The site on this translation elongation factor-like protein, from an unclassified Chloroflexota bacterium, posed a mixed chemical problem. Tyrosines and aliphatic side chains lay along its strands beside acidic groups, with arginines in nearby loops, so a binder had to cover nonpolar surface while accommodating both kinds of charge.

Target sequence: MEGYQYVGVVTHYFDRIGVAVILLNDVLYVDDWVLFYGPRTEFEQQVISMQMNHQGVDRGEPGDEIAIKVDEPVREGDEVYLLLDQQQ

Starting nanobody: EVQLVESGGGLVQAGGSLRLSCVASGITIEDSLLAWYRQPPGNERDWVATIREDRAYYADSVKGRFTVSRDNAKNTLYLQMNSLEPEDTATYYCWDSYGRIWGQGTLVTVSS

The two are predicted to dock like this:
Amino acid sequence: MEGYQYVGVVTHYFDRIGVAVILLNDVLYVDDWVLFYGPRTEFEQQVISMQMNHQGVDRGEPGDEIAIKVDEPVREGDEVYLLLDQQQ
Amino acid sequence: EVQLVESGGGLVQAGGSLRLSCVASGITIEDSLLAWYRQPPGNERDWVATIREDRAYYADSVKGRFTVSRDNAKNTLYLQMNSLEPEDTATYYCWDSYGRIWGQGTLVTVSS
Repeated sequence: MEGYQYVGVVTHYFDRIGVAVILLNDVLYVDDWVLFYGPRTEFEQQVISMQMNHQGVDRGEPGDEIAIKVDEPVREGDEVYLLLDQQQ
Repeated sequence: EVQLVESGGGLVQAGGSLRLSCVASGITIEDSLLAWYRQPPGNERDWVATIREDRAYYADSVKGRFTVSRDNAKNTLYLQMNSLEPEDTATYYCWDSYGRIWGQGTLVTVSS
């Protein structure tokens, strides 16, 4: 998809607290904008915070499982894309 | 136009194996993010596995038993299913996220 870079997949969703666990395929930073994208999911949000092993982190690396608070419900298998800055 | 055609489903006894195929046209699977989903009778479609480039991701319920792979020369996605259990009974679909396209599905029935 133009303007997007695939960065991972949702492996778990905790609906009570609105948290998605993402297994990363590429680097992701706090403050990045992401698209959650799947058969029943399509919305964009900013990554406000990121946790790994119950501790806040500023970035995630390929292979990391990270937790982020999501603005809308997601499902296992939903893809996560980084919104690219087209001016750069 | 993108088309996905699944095959390889059938009846198998518990503990058995099957290999599913999804032949793609209208896209190059090497450049795509493709996934397997399954729909058990009377239920919603559930995620099974995703492959992008050389990385594969699995739902917890199939880890260690299923392997997703692809053959770029044949433009074909595979799902190798081992140690099948009755709860694996479902119609299996391949999914192209870029085109939001499903295949027509292939039925897998696992008898006890």

Residues are numbered sequentially along each chain, not by an antibody scheme. All structures and changes in binding were computed, and none was measured. Each mutant was built on the current lead, initially the starting nanobody, and compared with it.

The first mutant, L33R, replaced a CDR1 leucine that rested against the target's Tyr6 and Glu79. Predicted binding was greatly reduced, and no reliable complex emerged. Despite the nearby acid, a long, charged side chain probably fitted poorly there.

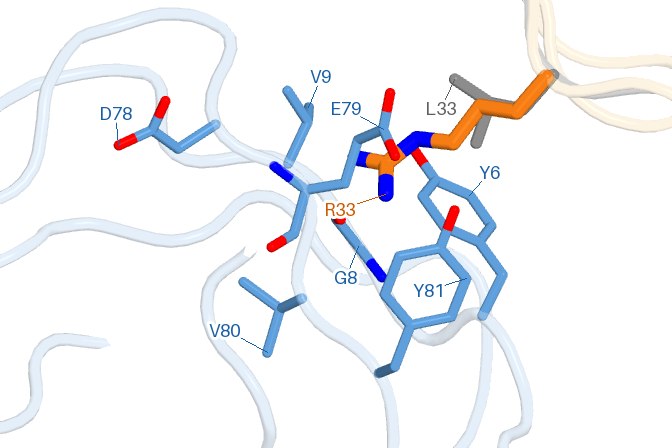
L33R overlaid on the lead's pose near target Tyr6 and Glu79, with the old side chain gray, the new one orange and target residues blue. Only one of the repeated predictions is pictured each time, with dashes for its possible hydrogen bonds; the text counts only contacts that most of the models share.

L33M exchanged the same leucine for methionine. The mutant ranked about the same, and the lead was kept. Methionine also met target Tyr6 and Glu79, suggesting that another nonpolar chain could do the job.

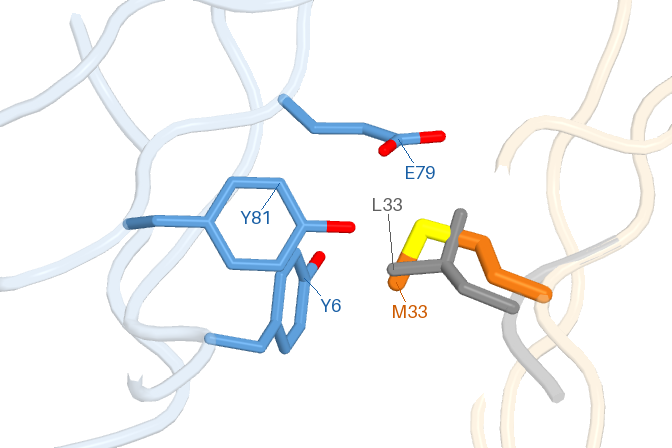
L33M with target Tyr6, Glu79 and Tyr81.

In CDR2, R55L removed an arginine that hydrogen-bonded to target Asn25, including its backbone. Predicted binding was essentially unchanged, so arginine stayed. Leucine only grazed Asn25, which implied that those bonds added little net benefit.

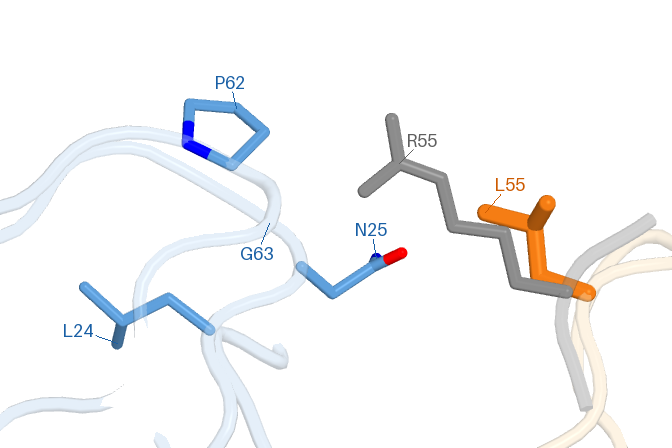
R55L with target Leu24, Asn25, Pro62 and Gly63.

L33K put lysine in place of the leucine lying on target Tyr6 and Glu79. The calculation strongly disfavored it. The nanobody adopted a different pose, with the lysine hydrogen-bonded to the backbone of target Leu83. As with arginine, the original site seemed unable to house a long cation.

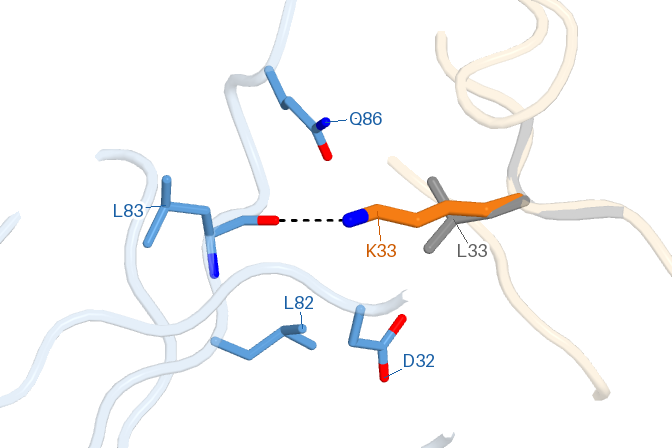
L33K near target Asp32, Leu82, Leu83 and Gln86, with the old binder overlaid on the new pose.

One mutant combined L33R, E53G, R55K and S97R. Besides the leucine on target Tyr6 and the arginine on target Asn25, it replaced the binder's Glu53, which had no stable partner, and Ser97, which hydrogen-bonded to target Glu79 and, through its own backbone, to target Tyr37. It ranked far worse and gave no dependable pose. L33R alone had done as much, so the other substitutions could not be judged.

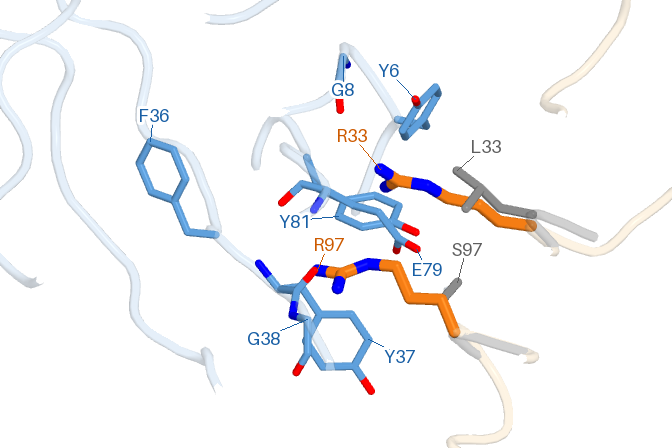
L33R and S97R overlaid on the lead's pose near target Tyr6, Tyr37, Glu79 and Tyr81.

S97A took the hydroxyl from that CDR3 serine, the partner of target Tyr37 and Glu79. Predicted binding was reduced. Alanine made only glancing contact with target Tyr37, Glu79 and Tyr81, and both hydrogen bonds were gone. The carboxylate probably needed a donor at this position.

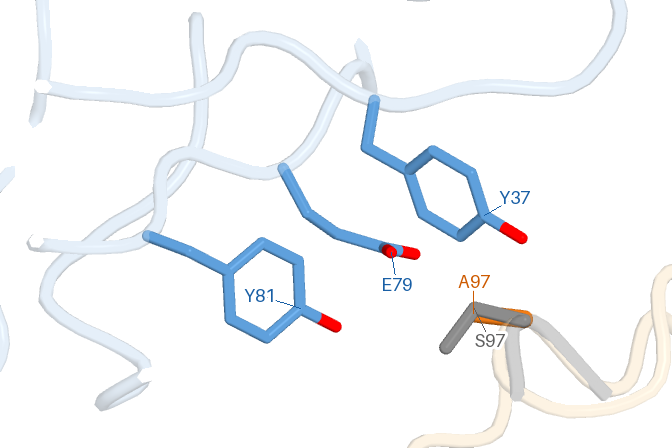
S97A with target Tyr37, Glu79 and Tyr81.

Next door, Y98L replaced a tyrosine that lay against target Met1 and Tyr81. The calculation had no clear preference, and the starting nanobody remained the lead. Leucine kept only the Met1 contact, so the contact with Tyr81 appeared dispensable.

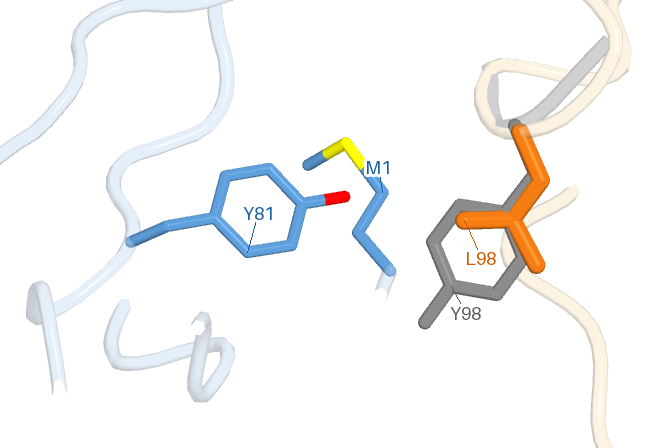
Y98L with target Met1 and Tyr81.

R52M, E53G, S97N and Y98W were made together. The binder's Arg52 had leaned on target Tyr6, and Glu53 had no lasting contact. Its Ser97 had bonded to target Tyr37 and Glu79, while Tyr98 had touched Met1 and Tyr81. This mutant ranked better and became the current lead.

Met52 stayed on target Tyr6, and Gly53 remained uninvolved. Asn97 fitted against target Tyr37 and Glu79, hydrogen-bonding to the backbone of the former and to the latter. Trp98 spread across target Met1, Tyr4, Tyr37 and Tyr81, with a hydrogen bond to Tyr81. The amide and the larger ring were plausible contributors, but no substitution could be credited alone.

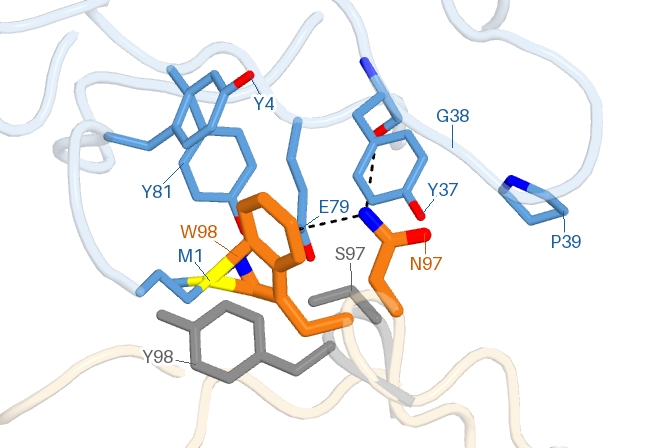
S97N and Y98W with target Met1, Tyr4, Tyr37, Glu79 and Tyr81.

R55E reversed the charge of an arginine that, in this lead, merely brushed target Leu24, Asn25, Pro62 and Gly63. It was disfavored by the calculation and dropped. Glutamate hardly reached Asn25, although the binder's Leu33 gained contact with target Tyr81. Since neutral leucine had been tolerated at 55, repulsion from the acidic target was a likelier cause than loss of the arginine.

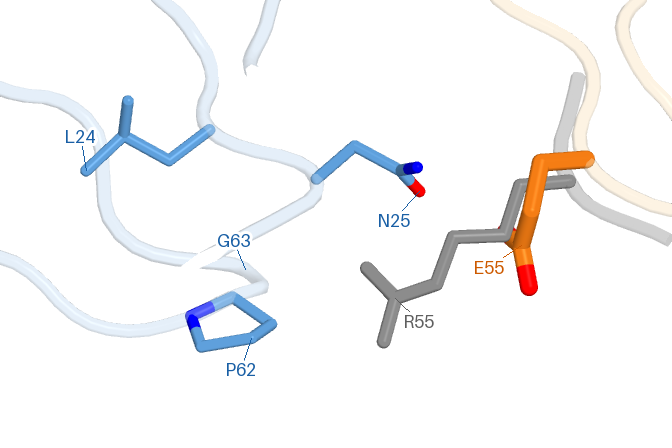
R55E with target Leu24, Asn25, Pro62 and Gly63.

L33I swapped the leucine on target Tyr6 and Glu79 for its β-branched isomer. Predicted binding improved, and the substitution was carried forward. Isoleucine kept the Tyr6 contact but left Glu79. The binder's Trp98 meanwhile reached target Leu35 and lost its hydrogen bond to Tyr81. The new shape may have covered the aromatic ring without crowding the carboxylate.

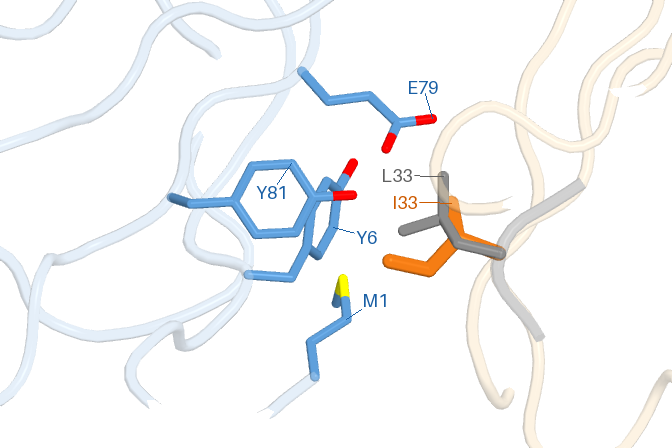
L33I with target Met1, Tyr6, Glu79 and Tyr81.

W98Y restored tyrosine where tryptophan spanned target Met1, Tyr4, Leu35, Tyr37 and Tyr81. The ranking hardly moved, and the lead retained tryptophan. Tyrosine touched only Met1, so the indole's broad footprint seemed to be worth little and was unlikely to explain the earlier gain by itself.

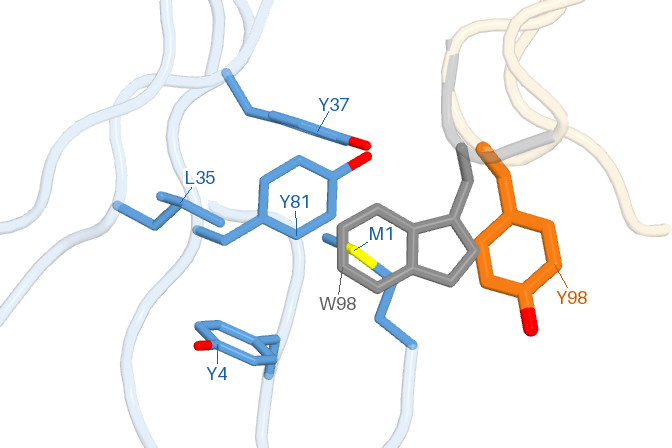
W98Y with target Met1, Tyr4, Leu35, Tyr37 and Tyr81.

Another mutant carried I33R, Y57N, N97T and W98P. Three of the old residues sat on target Tyr6, on Tyr37 and Glu79, and on the patch around Met1. The fourth, the binder's Tyr57, covered target Val9, Leu23 and Asn25 and hydrogen-bonded to the last. Predicted binding was sharply reduced.

Many contacts nevertheless remained. Arg33 met target Tyr6, Glu79 and Tyr81, bonding to Tyr81, while Asn57 and Thr97 preserved the bonds to target Asn25 and Glu79. However, Thr97 lacked the bond to the target's Tyr37 backbone, and Pro98 touched only Met1. The arginine was a suspect, given its history, but the blame could not be divided.

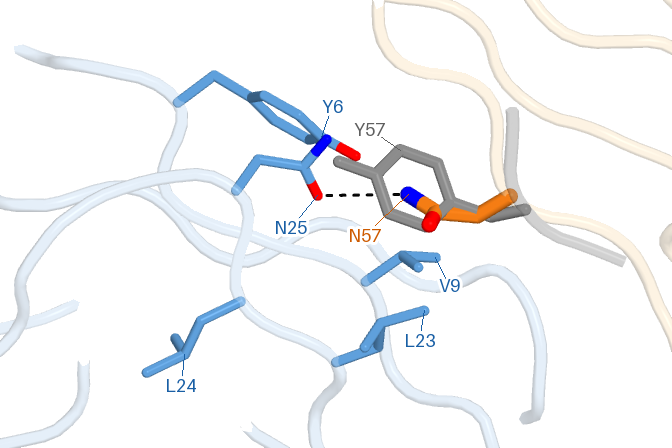
Y57N with target Tyr6, Val9, Leu23, Leu24 and Asn25.

R55E, Y57H, N97D and R100Y together altered both residues touching target Asn25, the asparagine bonded to target Glu79, and an arginine that lay on target Tyr37 and bonded to the backbone of Gly38 and Pro39. The mutant ranked far worse, with no trustworthy pose. Aspartate facing Glu79 may have been repelled, though R55E had already been unfavorable alone and Arg100 was also lost.

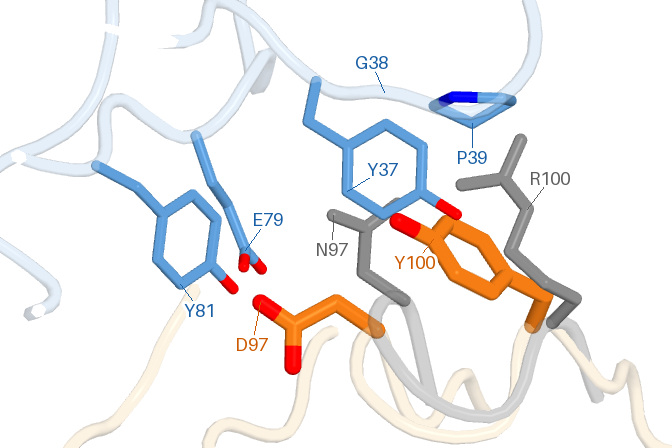
R100Y and N97D overlaid on the lead's pose near target Tyr37, Gly38, Pro39 and Glu79.

T50P, R55K, Y57T and N97P replaced a threonine that skimmed target Tyr6 and Glu79, the pair beside target Asn25, and the asparagine bonded to target Tyr37 and Glu79. The combination was heavily disfavored, and the calculation could not place it with confidence. Proline cannot donate a hydrogen bond and restricts the backbone, so either proline might have disrupted the fit, but neither was tested alone.

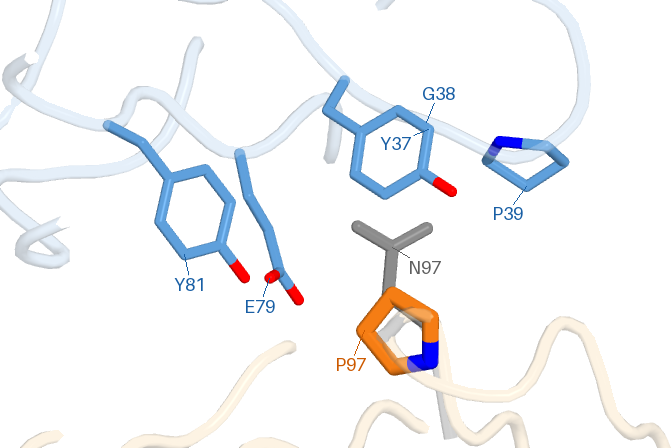
N97P overlaid on the lead's pose near target Tyr37, Gly38, Pro39 and Glu79.

R100K kept the charge of the arginine that rested on target Tyr37 and bonded to the Gly38 and Pro39 backbone. Predicted binding was much reduced. Lysine held on to Tyr37 and Gly38 but lost the Pro39 bond, and the binder's Tyr57 no longer packed against target Asn25. These modest changes did not fully explain the drop. The flat guanidinium group may have suited the tyrosine and backbone better than an amine did.

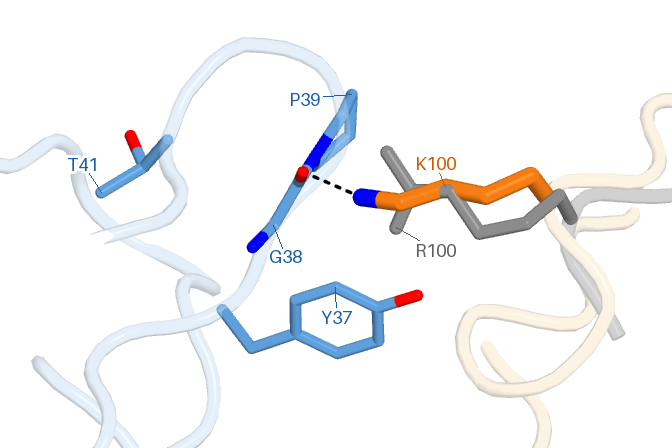
R100K with target Tyr37, Gly38, Pro39 and Thr41.

Y57G removed the side chain that covered target Val9 and Leu23 and bonded to Asn25. The calculation favored it, making it the current lead. Glycine scarcely touched Leu23, but the binder's Met52 now reached target Val9 and Asn25, and its framework Tyr37 bonded to the backbone of target Gly77. Removing the ring may have let the nanobody settle more closely. The binder's Arg100 lost its Pro39 bond here too, so that loss alone was unlikely to explain the lysine result.

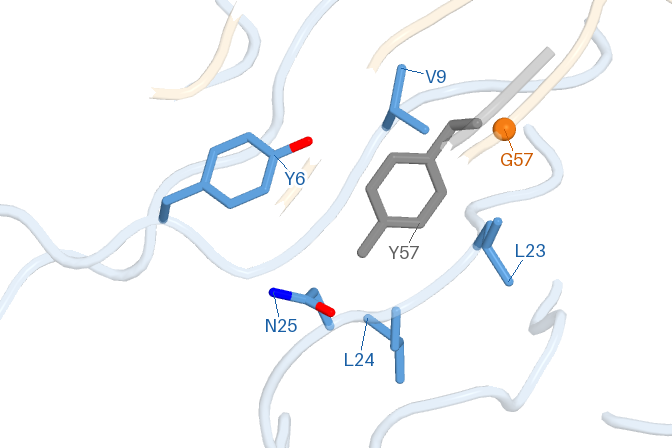
Y57G with target Tyr6, Val9, Leu23, Leu24 and Asn25.

This was the best design overall. With L33I, R52M, E53G, Y57G, S97N and Y98W, it ranked far better than the start, and its interface was predicted with confidence.

Final sequence: EVQLVESGGGLVQAGGSLRLSCVASGITIEDSILAWYRQPPGNERDWVATIMGDRAGYADSVKGRFTVSRDNAKNTLYLQMNSLEPEDTATYYCWDNWGRIWGQGTLVTVSS

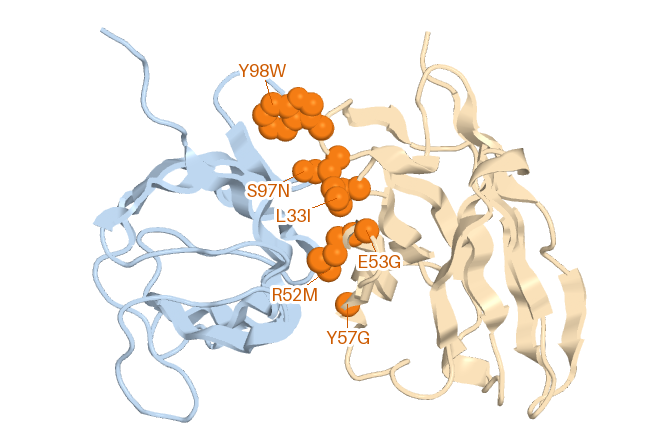
The whole final complex, with the target pale blue, the binder pale orange and side chains that differ from the start as orange spheres.

The predictions favored a nonpolar side chain at binder position 33 against target Tyr6, preferably isoleucine. They also favored a neutral hydrogen-bond donor at 97 facing target Glu79, and arginine at 100 on target Tyr37 and the Gly38 backbone. Glycine was preferred to tyrosine at 57, with Met52 covering target Val9 and Asn25. Position 98 accepted tyrosine, leucine or tryptophan, and 55 accepted arginine or leucine.

Several residues supported the modelled interface but were never varied. The binder's Tyr37, Trp95 and Trp102 gathered around target Pro39, and its Trp47 covered target Val9, Thr11, Glu76 and Gly77. Its Glu44 formed salt bridges with target Arg40 and Arg75, and its Asp60 bonded to target His12.

The calculations argued against arginine or lysine at 33, glutamate at 55, alanine at 97 and lysine at 100. Prolines and an acid at 97 also deserved caution, although they appeared only in combinations.